Student: The target is a sulfate transporter from Salmonella enterica, and the binder is a nanobody.
Target sequence: MTPQLTWTREAGTLMLAGELDQDVLTPLWDARVEAMTGVTRIDLSQISRVDTGGLALLAHLVNQAKKTGQCRVAVWR
Starting nanobody: QVQLVESGGALVQPGGSLRLSCAASGFTSPILMARWYRQAPGKEREWVAGMIIGLDEISYEDSVKGRFTISRDDARNTVYLQMNSLKPEDTAVYYCNVLNEGSYWGQGTQVTVSS

Modelled complex:
Amino acid sequence: MTPQLTWTREAGTLMLAGELDQDVLTPLWDARVEAMTGVTRIDLSQISRVDTGGLALLAHLVNQAKKTGQCRVAVWR
Amino acid sequence: QVQLVESGGALVQPGGSLRLSCAASGFTSPILMARWYRQAPGKEREWVAGMIIGLDEISYEDSVKGRFTISRDDARNTVYLQMNSLKPEDTAVYYCNVLNEGSYWGQGTQVTVSS
């Protein structure tokens, strides 16, 4: 079974896939420091839905990345 | 019913400008993310610009940076793409995509840049 929210990191890009929502965000929240290491861009092209809880997590990750370096959120298809 | 309607596509000369609109209606939840894509004949649809509504996060595909600007009307649930310094390679059907608890697409609007 595929987890409802997954992430991978490639060449400074954190690629999110699935559902960016309140009910499934906890694993990414717990891993947020490690997941964002070396990240300058977050790719949301494979996100199929979002709610305000997911957006709040995303806001936190973006702010965290700004404090450690520039981060550009990129939307892919 | 939820509906996105793009408008503003036209035939223009190189160097010209257009503003595309994406009017959202029938949504019961706020739009949280908005994106513009384009598809030229015989090519795959490609991402052009995106914004995360509620954050000050806007991003552009490299070939349109400095020429295109994505924006939103606070009052009207409408997303815009201002396109300046248009080039023949910008010729495509432009699509609006929005994201909340679902992913929604408009029908597209044709932009043709021809000398």
The structures and the binding effects are all computed; however believable they look, none of them is a measurement. Residues are numbered sequentially along each chain. The first mutant carries R35V, S59N and N100H. What do the old residues do, and how does it fare?

Tutor: In the parent sequence, R35 in CDR1 lightly touches the target's L44, S45, W76 and R77. S59 in CDR2 grazes the target's A74 and V75. N100 in CDR3 does more, pairing backbone to backbone with the target's V50 through a hydrogen bond. The mutant is far inferior by the score, so the parent sequence stays. The model no longer settles on a trustworthy binding position, so there are no new contacts to read. With three mutations together, the blame can't be assigned.

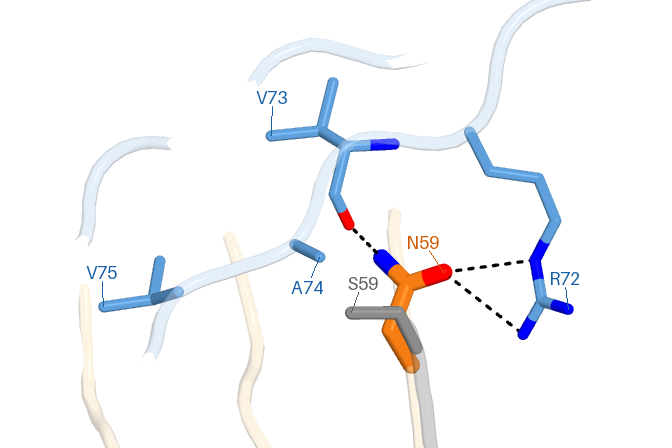
Close-up of S59N, with the old side chain in gray, the new one in orange and the target's R72, V73, A74 and V75 in blue. Dashes in these pictures mark polar contacts in a single prediction; the text counts only contacts that most of the models share.

Student: Take R35 by itself, then. What does R35L do, given those light touches on L44, S45, W76 and R77 of the target?

Tutor: Predicted binding is far weaker, and R35 is kept. Again the model finds no reliable placement, so the contacts can't say why. A plausible reading is that this spot needs a polar, charged side chain, which leucine can't replace. The R35V mutant is consistent with that, though it carries other mutations.

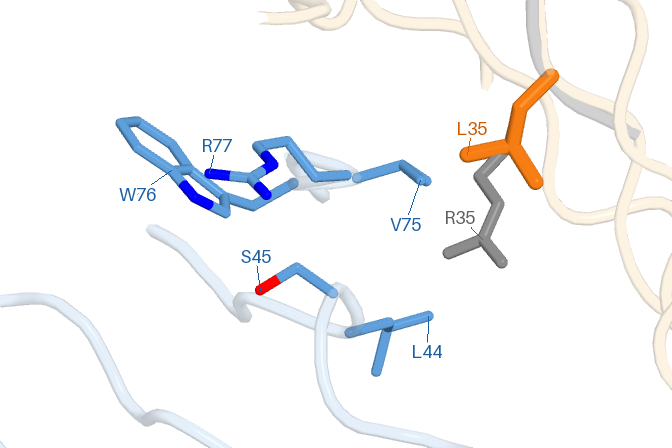
Close-up of R35L laid onto the earlier design's pose, near the target's L44, S45, V75, W76 and R77.

Student: Now CDR3. The nanobody's L99 rests against the target's V50, in a loop. What happens with L99V?

Tutor: This mutant comes out behind in the prediction, by a plain margin, and the parent sequence is unchanged. V99 now lies against the target's R49 instead of V50. In CDR2, I52 gains contact with the target's L44, and the nanobody's L55 gains contact with the target's L58, but these gains don't make up the difference. Valine is shorter than leucine, so it probably covers less of the greasy surface at V50.

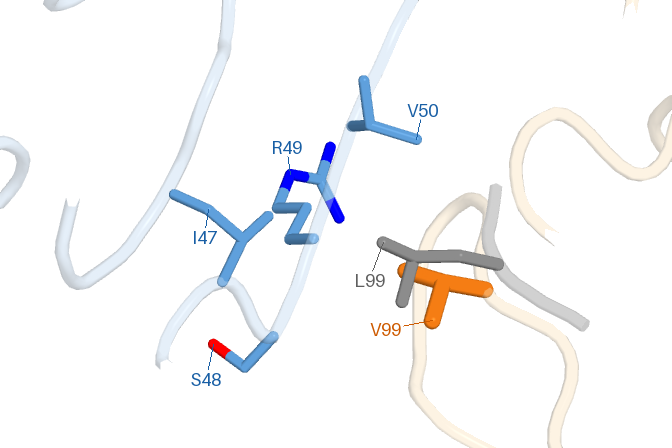
Close-up of L99V, with the target's I47, S48, R49 and V50.

Student: The next mutant combines I53L, L99E and S103N. I53 in CDR2 just reaches the target's L55, L99 sits on V50, and S103 in CDR3 skims the target's S48. What is the result?

Tutor: It is far inferior by the score, and the parent sequence carries on. No dependable pose emerges, so the new side chains have no contacts worth describing. L99E is a reasonable suspect, since it puts a charge where a greasy residue met V50, but no mutant here tests it alone.

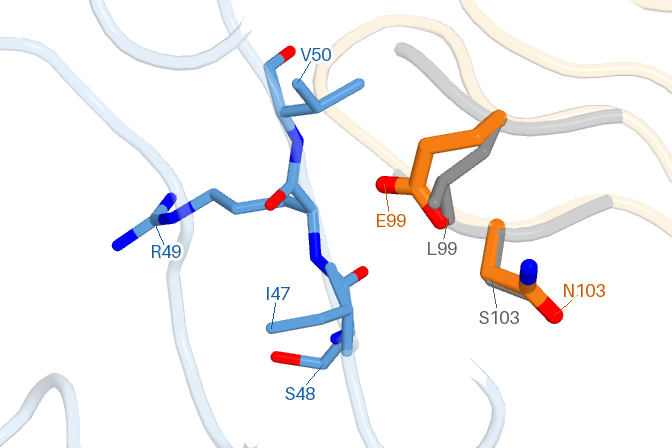
Close-up of L99E and S103N laid onto the earlier design's pose, with the target's I47, S48, R49 and V50.

Student: N100 holds V50 through that backbone-to-backbone hydrogen bond. What if the mutation is N100F?

Tutor: Predicted binding is plainly weaker, and N100 remains. The hydrogen bond disappears, and F100 only brushes V50. Neighbouring L99 picks up the target's S48, without rescuing the result. The large aromatic ring may be too bulky to let the backbone stay paired.

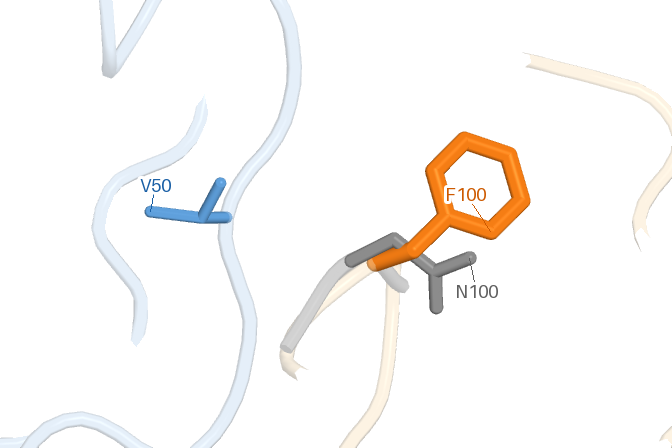
Close-up of N100F beside the target's V50.

Student: One position along, E101 makes slight contact with the target's R49 and V50. How does E101G do?

Tutor: It comes out behind, again plainly, so E101 stays in the parent sequence. The contacts rearrange more than they vanish. G101 takes over the backbone-to-backbone hydrogen bond with V50, while N100 loses its own. The side chain of R35 gains a hydrogen bond to the backbone of the target's R77. I52 trades the target's L58 for L44, and the nanobody's L55 adds L58. The likely cost is the negative charge, which suits the positively charged R49 and which glycine lacks.

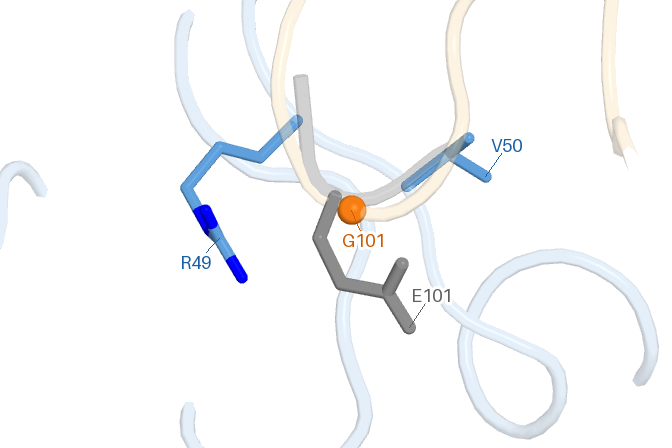
Close-up of E101G, with the target's R49 and V50.

Student: Next is a triple mutant: L32H, G50T and L99M. L32 in CDR1 lies against the target's V50, D51 and L55, G50 in CDR2 has no lasting contact with the target, and L99 sits on V50. Where does it land?

Tutor: It is superior by the score, by a clear margin, and becomes the new parent sequence with all three mutations. H32 rests on V50, D51 and T52. T50 now reaches the target's R77. M99 spreads over I47, S48, R49 and V50. Elsewhere, E101 lies against R49 and D51 and the nanobody's L55 gains the target's L58, while M33 in CDR1 lets go of L44. Methionine's long, flexible, greasy side chain probably helps it cover more surface, but the three mutations arrive together, so none can claim the gain.

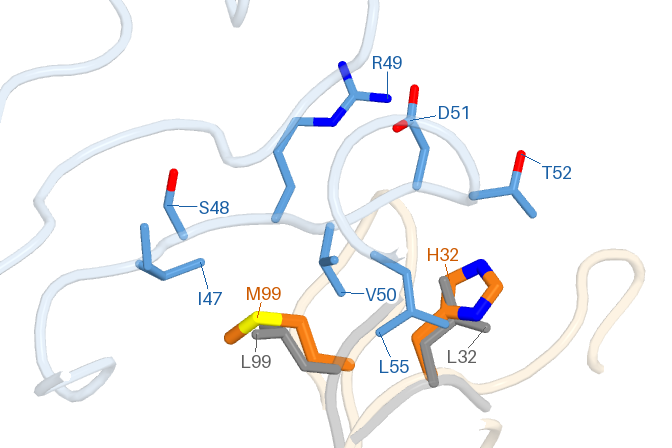
Close-up of L32H and L99M, with the target's I47, S48, R49, V50, D51, T52 and L55.

Student: From that new parent sequence, consider G102K. G102 in CDR3 only grazes the target's S48. Does a long, positively charged side chain change anything?

Tutor: Hardly: the mutant is level with the parent sequence in the prediction, so G102 is retained. K102 finds no stable partner on the target. Other contacts shift: M33 returns to L44, and E57 in CDR2 forms a salt bridge with the target's R72. S59 now leans on W76 but gives up its side-chain hydrogen bond to the backbone of V75. K102 perhaps matters little because it points its charge at nothing in particular.

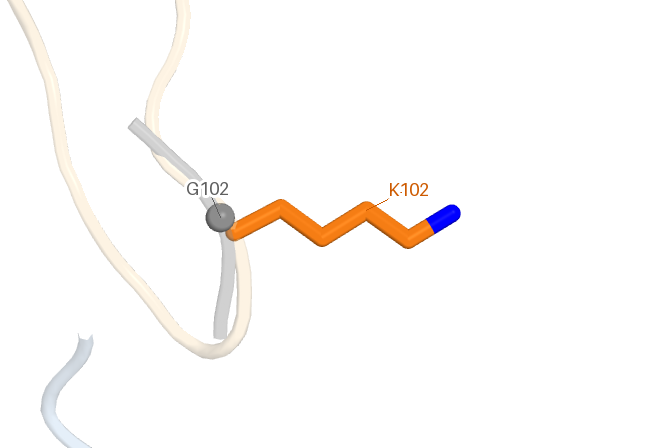
Close-up of G102K, where no target residue is close enough to be drawn.

Student: The following mutant has I53L, N100D and E101R. I53 touches the target's L55 lightly, N100 keeps its backbone pairing with V50, and E101 lies against R49 and D51. How does the trio do?

Tutor: Predicted binding is weaker, plainly so, and none of the three is carried forward. D100 preserves the backbone hydrogen bond with V50, L53 has no lasting contact, and M33 regains L44. R101, however, sits close to the target's R49, and two positive charges repel. That is a likely contributor, though the trio doesn't isolate it.

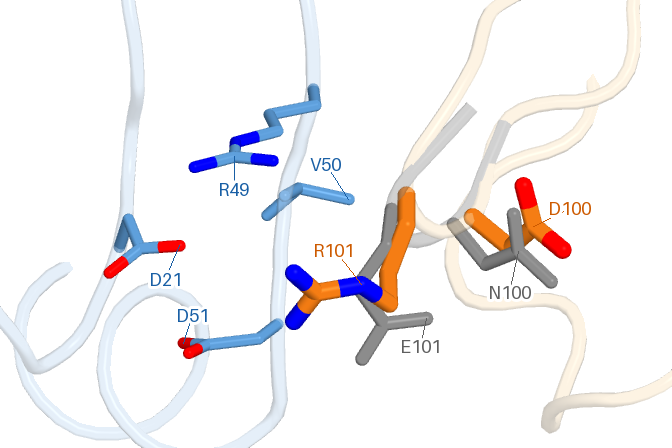
Close-up of N100D and E101R, with the target's D21, R49, V50 and D51.

Student: Back to CDR2, where T50 leans on the target's R77. What about T50L?

Tutor: The mutant comes out ahead in the prediction, clearly, and L50 enters the parent sequence. L50 still contacts R77 and now also covers V75 and W76 on the neighbouring strand, while M33 gains L44. As this is a single mutation, the gain belongs to it. Leucine is larger and greasier than threonine, which probably suits the valine and tryptophan there.

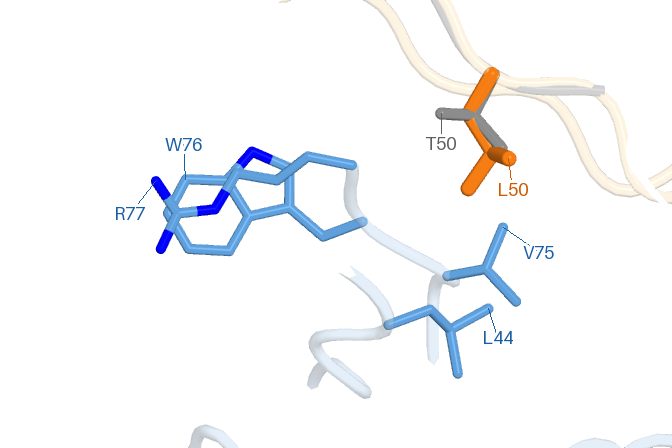
Close-up of T50L, with the target's L44, V75, W76 and R77.

Student: Now I53V, S59N and E101D together. I53 skims the target's L55. The side chain of S59 bonds to the backbone of V75. E101 lies against R49 and D51, and its backbone makes hydrogen bonds to R49 and to the backbone of V50. What changes?

Tutor: This one is inferior by the score, to a plain degree, and the parent sequence holds. V53 and N59 keep the contacts of the residues they replace. D101 keeps only its backbone hydrogen bond to R49. R35 also loses its hydrogen bond to the backbone of R77, and the nanobody's L55 loses the target's L55. Aspartate has the same charge as glutamate but is shorter, which may explain the thinner contact at 101, though the loss can't be pinned on that mutation alone.

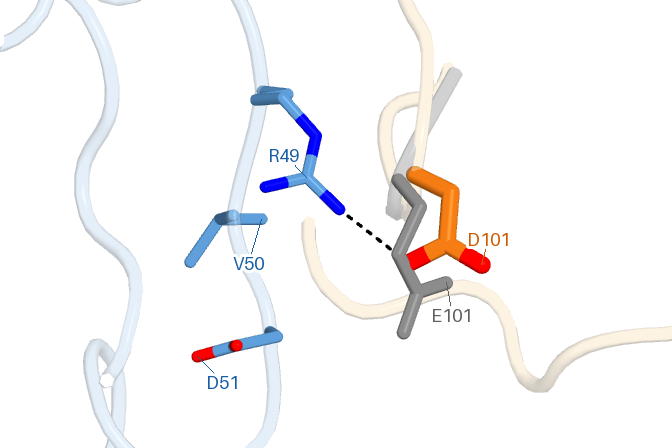
Close-up of E101D, with the target's R49, V50 and D51.

Student: L50 covers V75, W76 and R77. Does L50D gain anything from having the positively charged R77 nearby?

Tutor: No, predicted binding is far weaker, and L50 stays. The model can't place the mutant with any certainty, so there is no new contact with R77 to point to. A likely reason is that a small charged side chain is a poor match for the greasy V75 and W76.

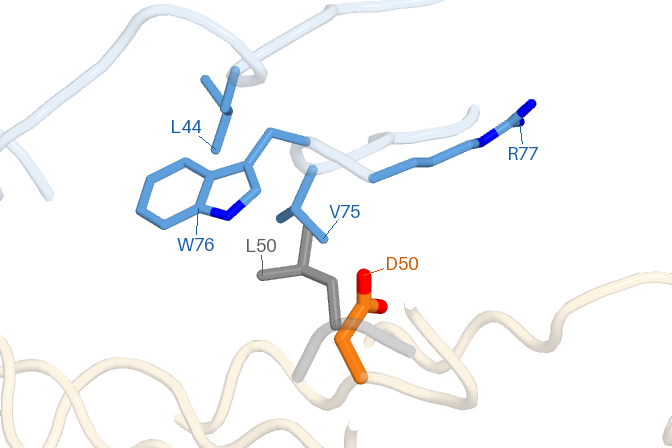
Close-up of L50D, with the target's L44, V75, W76 and R77.

Student: The nanobody's L55, in CDR2, lies on the target's helix at L55, L58 and A59. How does L55Y compare?

Tutor: It falls behind in the prediction by a plain margin, so leucine is kept. Y55 still meets the target's L55 and A59 but loses L58, and I52 moves from L58 to the target's L55. Tyrosine is bulkier and carries a polar hydroxyl, so it may fit this greasy patch less well.

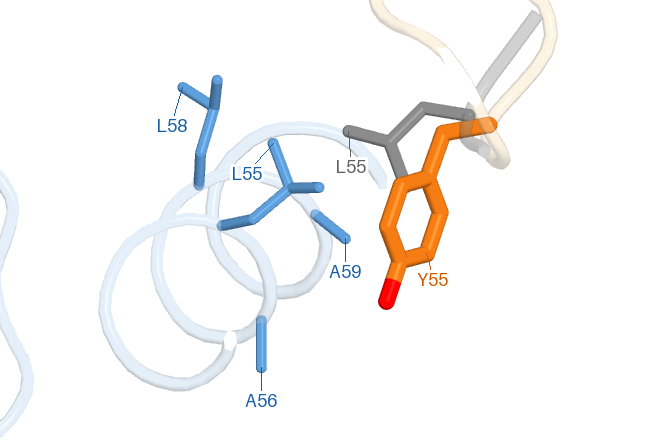
Close-up of L55Y, with the target's L55, A56, L58 and A59.

Student: Another triple: L50A, E101D and S103K. L50 covers V75, W76 and R77, E101 holds R49, V50 and D51 as before, and S103 brushes S48. The outcome?

Tutor: The mutant is inferior by the score, plainly, and the parent sequence goes on unaltered. A50 reaches only R77, D101 just grazes R49 and V50, and K103 makes light contact with S45, I47 and S48. I52 also loses L58. Alanine's small side chain probably leaves V75 and W76 uncovered, but the share owed to each mutation is unknown.

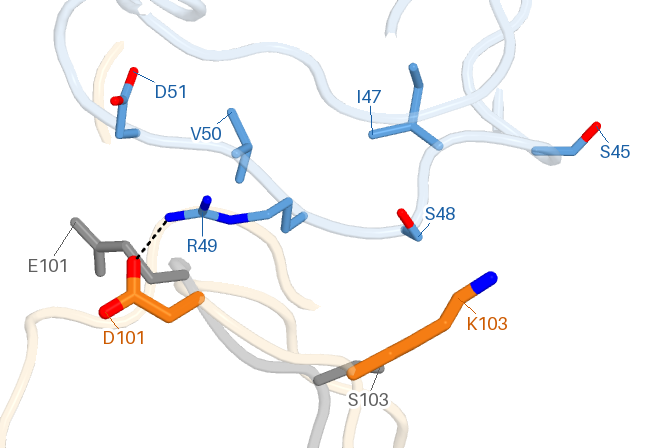
Close-up of E101D and S103K, with the target's S45, I47, S48, R49, V50 and D51.

Student: In CDR1, H32 rests on the target's V50, D51 and L55. What does H32Y do?

Tutor: Nothing much: the two are about equal in predicted binding, and H32 remains. Y32 keeps all three contacts and adds T52. Both side chains are aromatic and can be partly polar, which may be why they are interchangeable here.

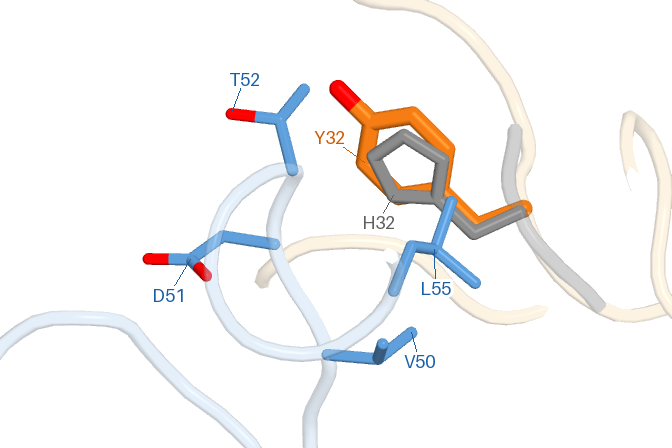
Close-up of H32Y, with the target's V50, D51, T52 and L55.

Student: And H32R, R35F and E101Y in one mutant? H32 has those same contacts, the side chain of R35 bonds to the backbones of L44 and R77, and E101 holds R49, V50 and D51.

Tutor: It comes out far behind, and the parent sequence stands. No believable pose survives, so the contacts explain nothing directly. Losing the arginine at 35 is a plausible cause, given how R35L does alone, but the other two mutations may contribute.

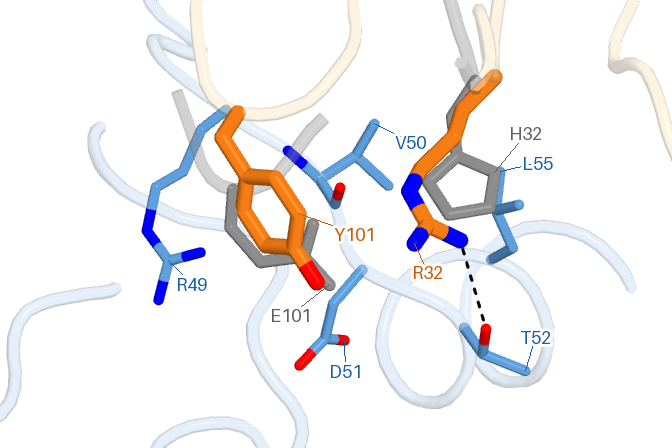
Close-up of H32R and E101Y, with the target's R49, V50, D51, T52 and L55.

Student: So which sequence is the overall best, and what does this target want from a binder?

Tutor: The best is the parent sequence with H32, L50 and M99, predicted to bind far more strongly than the start.
Final nanobody: QVQLVESGGALVQPGGSLRLSCAASGFTSPIHMARWYRQAPGKEREWVALMIIGLDEISYEDSVKGRFTISRDDARNTVYLQMNSLKPEDTAVYYCNVMNEGSYWGQGTQVTVSS

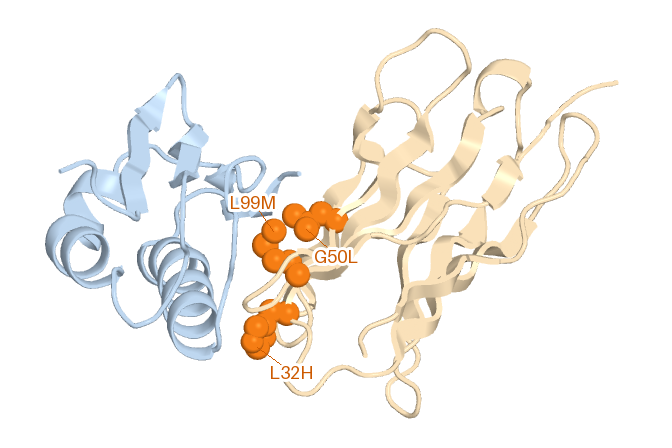
The whole final complex, with the target in pale blue, the nanobody in pale orange and the side chains that differ from the start as orange spheres.

Tutor: The predictions favor a greasy CDR2 joined to a polar, backbone-bonded CDR3.

At 50, they favor a sizeable greasy side chain over V75 and W76: leucine beats threonine, and aspartate fails badly. At the nanobody's 55, leucine suits the target's helix better than tyrosine.

At 99, a long greasy residue looks best. Valine is worse, while methionine's benefit is seen only alongside two other mutations. At 100, asparagine keeps the backbone bond to V50, and phenylalanine loses it.

At 101, glutamate is favored beside R49. Glycine alone is worse, and aspartate, arginine and tyrosine appear only in mutants that lose, so their own effects are less certain. R35 is best left alone: leucine there is very costly, and valine and phenylalanine occur only in mutants that fail.

Position 32 accepts histidine or tyrosine equally, and 102 tolerates lysine without benefit. Mutations at 53, 59 and 103 are never tested singly, so their effects stay open.

What to avoid, then, is a charge at 50, a bulky ring at 100, the loss of glutamate at 101 and any greasy replacement for R35.